The starting design is a 65-residue helical minibinder, modelled against a bacterial dinitrogenase iron-molybdenum cofactor biosynthesis domain-containing protein.

Target: MRIAIPIWEEKVSPVFDTAARLLIVEIENRKEASRYVTYLDEQDMPRKCSRIREMEVDFLICGAISRPFSSMLMASGINIIPWISGPTEDVLEAYLQGTLSHPNFLMPGCKKNRLRQKDEPLVFKKSYKQRRKRHGHG

Starting design: SAEEILEELKLLFAALKKIDDIEVLEEIVYHAEGLVREAGGNDPEAKRMLEKMRRLYRRKKRRQQ

In silico complex, binder last:
Amino acid sequence: MRIAIPIWEEKVSPVFDTAARLLIVEIENRKEASRYVTYLDEQDMPRKCSRIREMEVDFLICGAISRPFSSMLMASGINIIPWISGPTEDVLEAYLQGTLSHPNFLMPGCKKNRLRQKDEPLVFKKSYKQRRKRHGHG
Amino acid sequence: SAEEILEELKLLFAALKKIDDIEVLEEIVYHAEGLVREAGGNDPEAKRMLEKMRRLYRRKKRRQQ
Repeated sequence: MRIAIPIWEEKVSPVFDTAARLLIVEIENRKEASRYVTYLDEQDMPRKCSRIREMEVDFLICGAISRPFSSMLMASGINIIPWISGPTEDVLEAYLQGTLSHPNFLMPGCKKNRLRQKDEPLVFKKSYKQRRKRHGHG
Repeated sequence: SAEEILEELKLLFAALKKIDDIEVLEEIVYHAEGLVREAGGNDPEAKRMLEKMRRLYRRKKRRQQ
């Protein structure tokens, strides 16, 4: 399984739409198998989306993302875990442990206004939830 | 550090200029407000940038109404 995380310095990039660097992580047996960093040089939404599709990304873990971007990625079969903040390594560890829904990883606005009061925390795709629980090989 | 906070604010301002999605713009401003508080709330450059960001956010929000 392949995860993409837009990064800035050692943190999840706060805004996916303008992110320039992408951490790609291969997950095997619920553990990180390998990783590399690549650049997103594309200036426009469709080209950025096509690039991520070509990398065969299963899950995008990101900060703020505009609706046109998220819609286009989901239409391409990519699952999105949006509105995440924090150090990249903490976010990746929380993903692997199934604890990324913890409020500590929500972006500030999400904690304060919308996701805390109205919506459940982070919107997870069915395939994300289904996959994480089934293979408990350590 | 104060330098890392200013660099992140610059990143957020650049994003705010390019994006029209109101939900993203709102989160950018909230994130920037959090950064200014982390800097102690008294850094004049950080406060000035936040004010510019708030002004641009309000302008873009009004255009979509």

The binder lays two helices across a surface made mostly of loops. Its first helix runs along the target's Trp8, Pro14, Val15 and Thr18, and the connecting loop reaches the target's Asp17, Ser66 and Arg67. Its second helix covers the target's Ala64 to Arg67, Trp83 and Met107 to Cys110. All structures and binding outcomes here come from computation, not measurement. Each design is made from, and compared with, the best one so far, called the incumbent. Swaps are always in the binder.

Q: Leu12, in the first helix, rests against the target's Pro14. What comes of swapping Leu12 to Phe?

A: The swap is predicted to impair binding severely, and the binder can no longer be placed with confidence. A rigid aromatic ring may be too bulky for the space beside that proline.

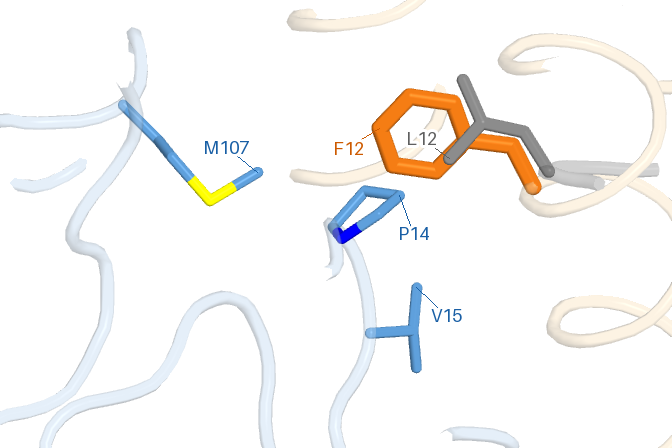
Leu12 to Phe near the target's Pro14, Val15 and Met107, with the old side chain gray, the new one orange and target residues blue. Only one of the repeated predictions is pictured each time, with dashes for its possible hydrogen bonds; the text follows the consensus of the predictions, so the two can differ.

Q: Glu7 touches the target's Trp8. Glu27 lies against the target's Trp83, Met107 and Gly109 and hydrogen-bonds to the backbone of Gly109 and Cys110. How does a design with Glu7 to Trp and Glu27 to Gln fare?

A: It is predicted to bind far worse, with no reliable binding arrangement. Both swaps remove a negative charge and one adds considerable bulk, but their effects cannot be separated.

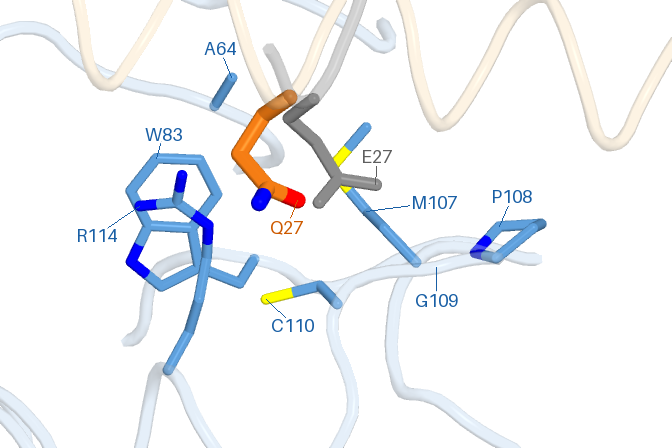
Glu27 to Gln, with the target's Ala64, Trp83, Met107 to Cys110 and Arg114.

Q: Ile19, in the binder's loop, contacts the target's Asp17. What if Ile19 to Phe is paired with Glu7 to Gln, beside the target's Trp8?

A: The pair is expected to hurt greatly. The binder's position becomes uncertain, leaving no contacts to interpret. A ring might crowd the loop, though either swap could be responsible.

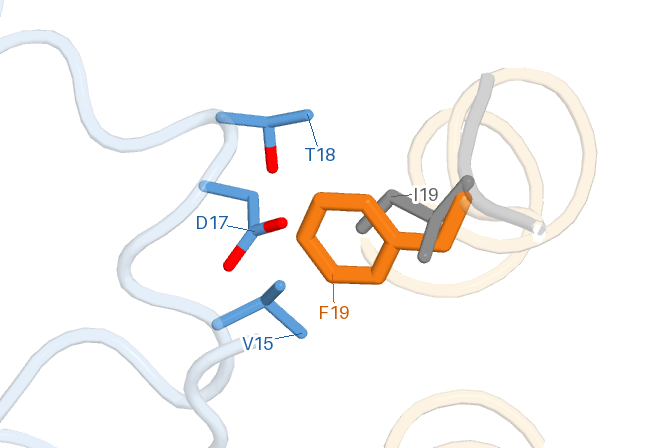
Ile19 to Phe, overlaid on the earlier pose, with the target's Val15, Asp17 and Thr18.

Q: What about Glu27 to Arg alone, replacing the side chain that lies on the target's Trp83 and bonds to its Gly109 and Cys110 backbone?

A: This is predicted to be deleterious. Arg27 still touches Trp83 but loses the other contacts. Arginine's side chain cannot accept hydrogen bonds as a carboxylate does, and its positive charge probably suits this lysine-bearing target loop poorly.

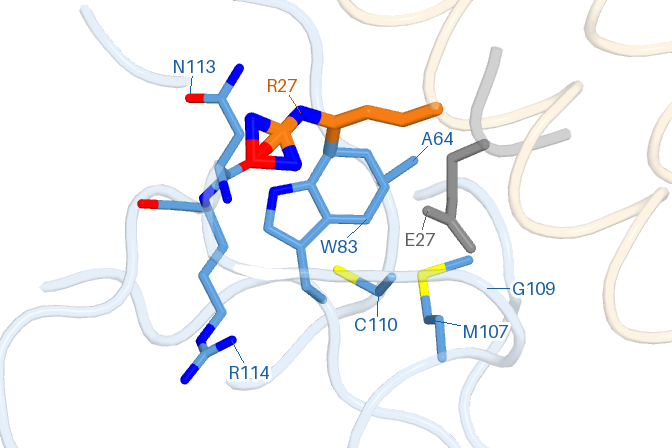
Glu27 to Arg, with target residues including Trp83, Met107, Gly109 and Cys110.

Q: Glu4 only grazes the target's Trp8, while Ile19 leans on the target's Asp17. What follows from Glu4 to Lys with Ile19 to Ser?

A: Binding is predicted to be much worse, and no trustworthy pose emerges. Serine gives up hydrophobic bulk in the loop, but the simultaneous charge reversal leaves the cause open.

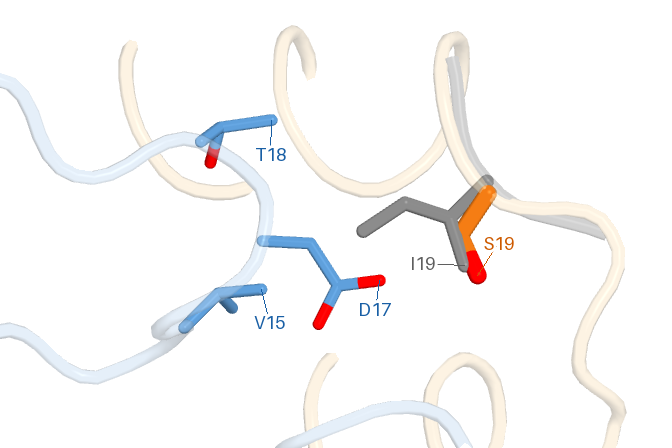
Ile19 to Ser, superimposed on the earlier pose, with the target's Val15, Asp17 and Thr18.

Q: Lys18, late in the first helix, sits against the target's Thr18. How does Lys18 to Leu compare?

A: It is expected to hurt. Leu18 touches the same threonine, so the contacts do not explain the loss.

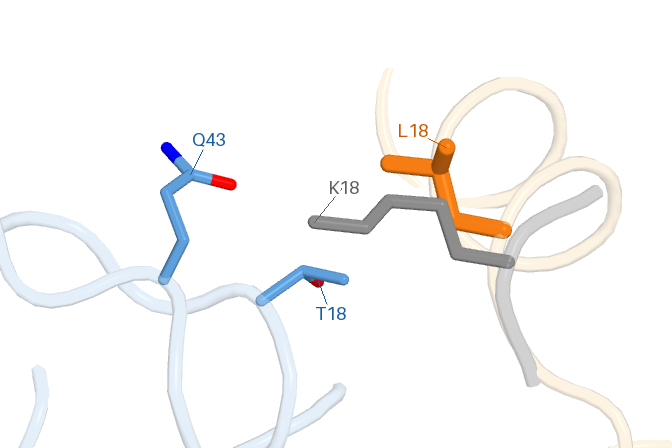
Lys18 to Leu, with the target's Thr18 and Gln43.

Q: Glu7 and Glu8 both touch the target's Trp8, and Glu8 forms a salt bridge with the target's Lys11. Glu26 has no lasting target contact. What do Glu7 to Asp, Glu8 to Arg and Glu26 to Thr do together?

A: They are predicted to impair binding heavily, and the model cannot settle on a placement. Arg8 would put a positive charge where an acid paired with lysine, a plausible but unisolated cause.

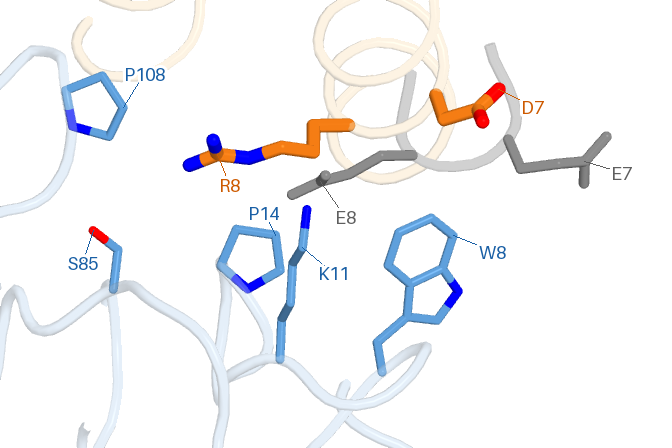
Glu8 to Arg and Glu7 to Asp, with target residues including Trp8, Lys11 and Pro14.

Q: Like Glu8 with the target's Lys11, Glu23 in the second helix makes a salt bridge, in its case to the target's Arg67. What is the effect of Glu8 to Ile with Glu23 to Asp?

A: The design is predicted to bind far worse, without a dependable pose. Isoleucine cannot form a salt bridge and aspartate has a shorter reach, so both pairings may suffer.

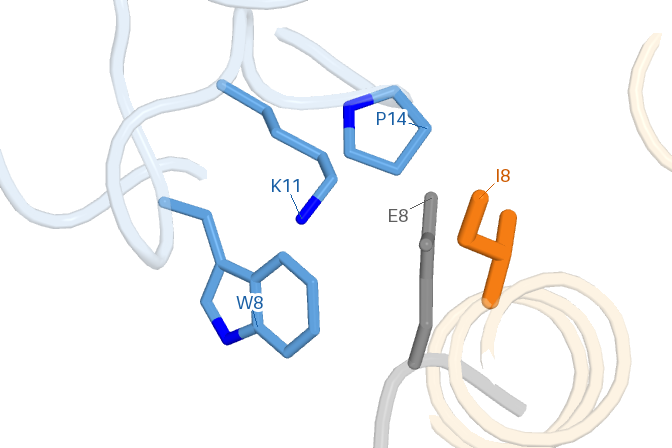
Glu8 to Ile, with the target's Trp8, Lys11 and Pro14.

Q: Asp21, in the loop, touches the target's Ser66 and hydrogen-bonds to the backbone of Arg67, whose side chain pairs with the binder's Glu23. What happens with Asp21 to Gly and Glu23 to Asp?

A: These swaps are predicted to be strongly deleterious, and the docking is again unresolved. Glycine removes the hydrogen-bonding side chain and may loosen the loop. Asp23 has now appeared in two poor designs, though never alone.

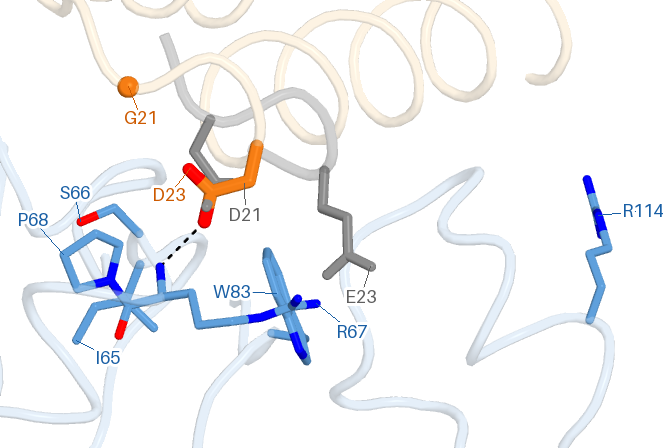
Glu23 to Asp and Asp21 to Gly, with target residues including Ser66, Arg67 and Pro68.

Q: Tyr30 lies on the target's Gly109, a helical turn from Glu27 and its bonds to the target's backbone. How does the binder respond to Glu27 to Asp and Tyr30 to Asp?

A: The pair is predicted to improve binding greatly, and this design becomes the incumbent. Asp27 trades the backbone bonds for a hydrogen bond to the target's Trp83 and a salt bridge to its Lys112. Asp30 lies against the target's Lys111 and forms a salt bridge with it, while the binder's Glu38 gains contact with the target's Pro108. Matching acids to neighboring lysines likely explains the gain, though neither swap can be credited alone.

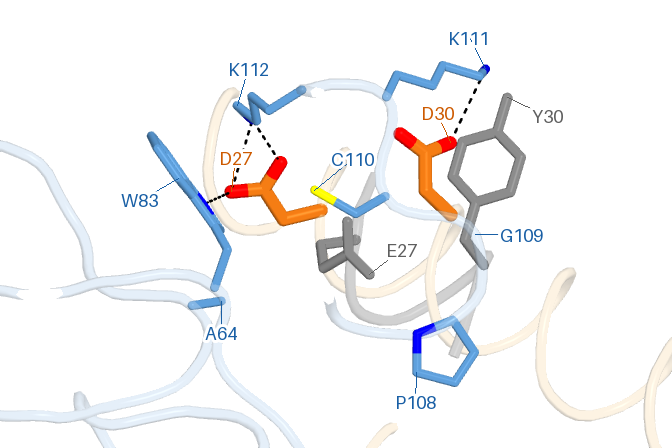
Glu27 to Asp and Tyr30 to Asp, with target residues including Trp83, Gly109, Lys111 and Lys112.

Q: In the incumbent, Ala15 and Ile28 both contact the target's Val15, and Glu7 touches its Trp8. What results from Glu7 to Asp, Ala15 to Gly and Ile28 to Leu?

A: The combination is expected to hurt. Asp7 stays on Trp8, Gly15 only brushes the target's Val15 and Thr18, and Leu28 reaches the target's Ala64 and Trp83 as well as Val15. The binder shifts, gaining some contacts but losing others, including Glu8's salt bridge to the target's Lys11. Glycine may leave a gap and weaken the helix, although the shift could come from any of the swaps.

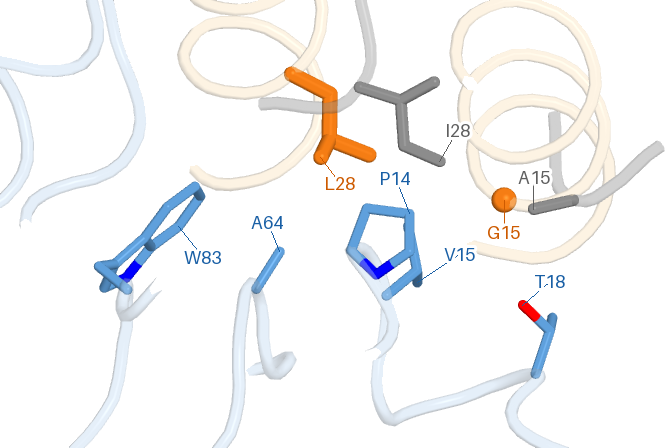
Ile28 to Leu and Ala15 to Gly, with the target's Pro14, Val15, Thr18, Ala64 and Trp83.

Q: Glu8 lies on the target's Trp8 and pairs with its Lys11. What does Glu8 to Pro do?

A: It is predicted to impair binding drastically, leaving no credible pose. Proline removes the charge and lacks the backbone NH that a helix needs, so it probably disturbs both the pairing and the helix.

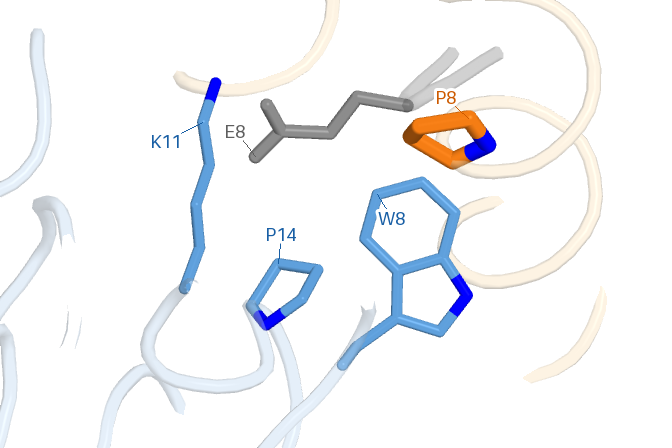
Glu8 to Pro, with the target's Trp8, Lys11 and Pro14.

Q: Glu23 holds a salt bridge to the target's Arg67. How does Glu23 to Lys turn out?

A: The design is predicted to bind much worse. Lys23 loses the bridge and sits near the target's Arg116, a like charge. The binder's Asp27 and Asp30 also lose their salt bridges, suggesting that repulsion here unsettles the neighboring interface.

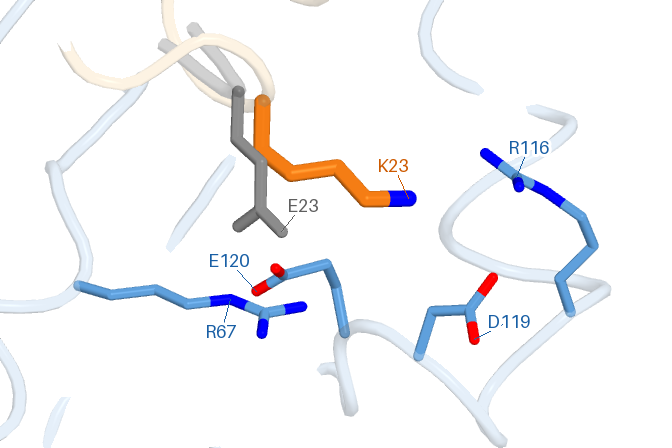
Glu23 to Lys, with the target's Arg67, Arg116, Asp119 and Glu120.

Q: Glu8 pairs with the target's Lys11, Asp30 pairs with its Lys111, and Leu35 just skims its Pro108. What about Glu8 to His, Asp30 to Glu and Leu35 to Phe?

A: Together they are expected to hurt badly, and the binder's placement is too uncertain to read. Every design that replaces Glu8 has fared poorly, which casts suspicion on His8 without clearing the other swaps.

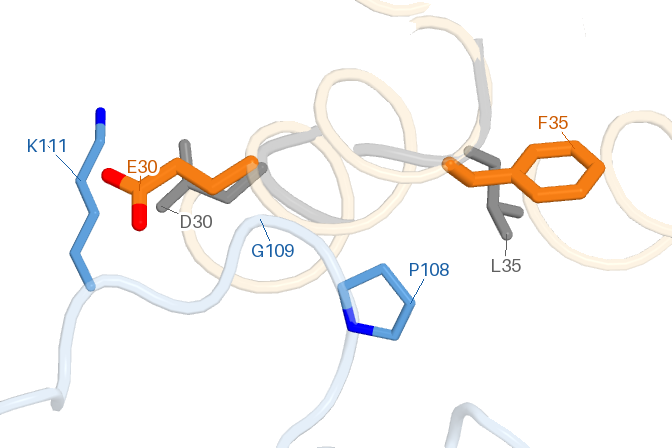
Asp30 to Glu and Leu35 to Phe, laid over the earlier pose, with the target's Pro108, Gly109 and Lys111.

Q: Leu11, in the first helix, touches the target's Trp8 and Pro14. What comes of Leu11 to Val?

A: The swap is predicted to be beneficial and is carried into a new incumbent. Val11 keeps both contacts, and the binder's Val24 gains one with the target's Ala64. The smaller side chain may let the helices seat more closely.

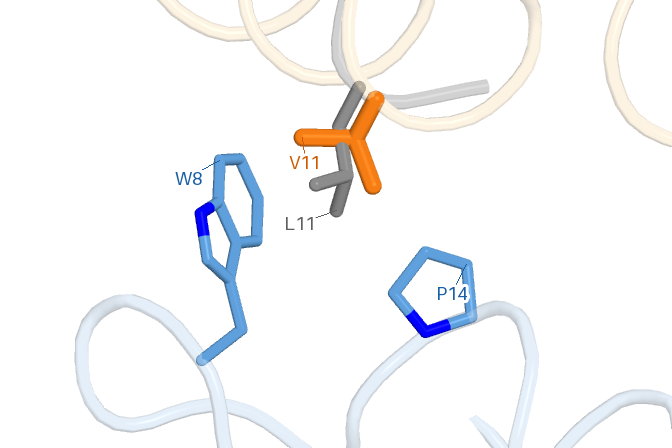
Leu11 to Val, with the target's Trp8 and Pro14.

Q: Ile19 now touches the target's Asp17 and Thr18, Val24 sits on its Ala64, Ile65 and Ser66, and Met49 in the third helix makes no consistent target contact. How do Ile19 to Val, Val24 to Leu and Met49 to Leu fare?

A: They are expected to help, and all three pass into the incumbent. Leu24 keeps valine's contacts and extends to the target's Val15 and Asp17, while Val19 withdraws to a light touch on Thr18. Leu49 stays off the interface, and the binder's Asp27 loses its hydrogen bond to the target's Trp83. Leucine may fill the space better as its neighbor shrinks, but no swap is isolated.

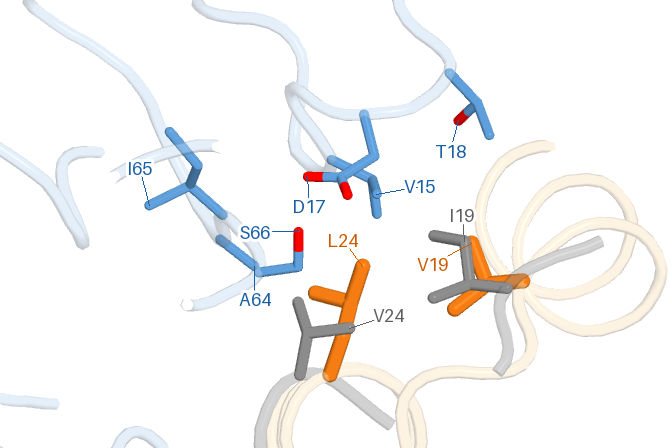
Val24 to Leu and Ile19 to Val, with the target's Val15, Asp17, Thr18 and Ala64 to Ser66.

Q: Glu7 still rests on the target's Trp8. What is the effect of Glu7 to Lys?

A: It is predicted to be neutral, so the incumbent stays. Lys7 keeps the Trp8 contact and adds a salt bridge to the target's Glu9, perhaps too exposed to water to contribute much. This position evidently need not be acidic in the present design.

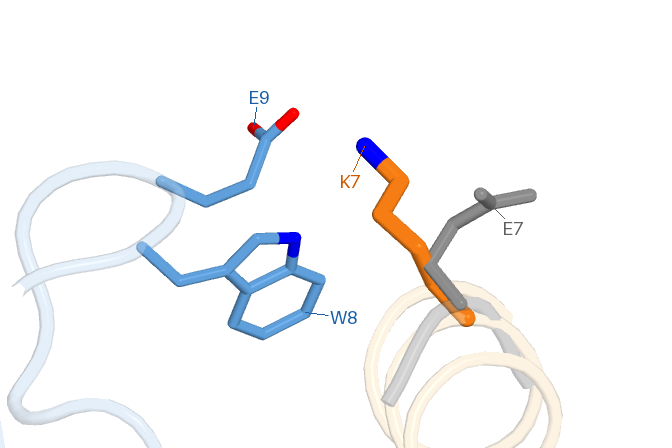
Glu7 to Lys, with the target's Trp8 and Glu9.

The best design overall carries Leu11 to Val, Ile19 to Val, Val24 to Leu, Glu27 to Asp, Tyr30 to Asp and Met49 to Leu. It has a confidently modelled interface and is predicted to bind far better than the start.

Final design: SAEEILEELKVLFAALKKVDDIELLEDIVDHAEGLVREAGGNDPEAKRLLEKMRRLYRRKKRRQQ

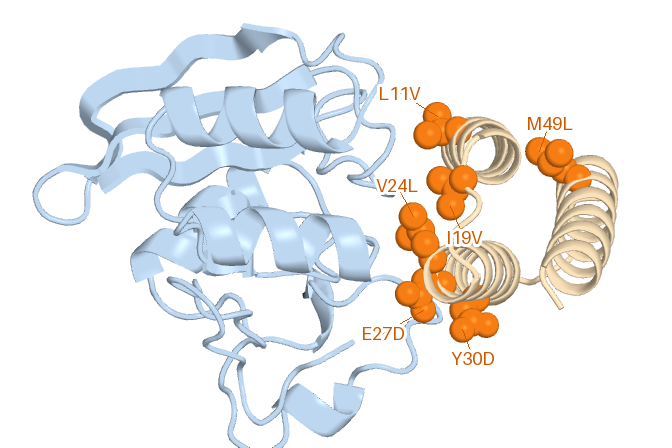
The final complex, with the target pale blue, the binder pale orange and side chains that differ from the start as orange spheres.

The predictions favor acids on the second helix facing the target's positive charges: Glu23 for Arg67, Asp27 for Lys112 and Asp30 for Lys111. Beside them, they favor modestly sized hydrophobic side chains. The binder's Val11 and Leu12 cover the target's Pro14, its Ala15 and Ile28 meet the target's Val15, and its Leu24, with Val19 nearby, spans the target's Val15, Asp17 and Ala64 to Ser66. The binder's His31, Leu35 and Glu38 gather around the target's Pro108, with His31 bonding to its backbone.

The predictions also favor keeping the binder's Lys18 and Glu8, although Glu8 ends up on the target's Trp8 and Pro14 without its original salt bridge. Binder position 7 accepts either Glu or Lys. They disfavor positive charge at binder positions 23 and 27, Phe at 12 and Pro at 8 and, less certainly because other swaps came with them, Gly at 15 or 21, Phe or Ser at 19 and Asp at 23.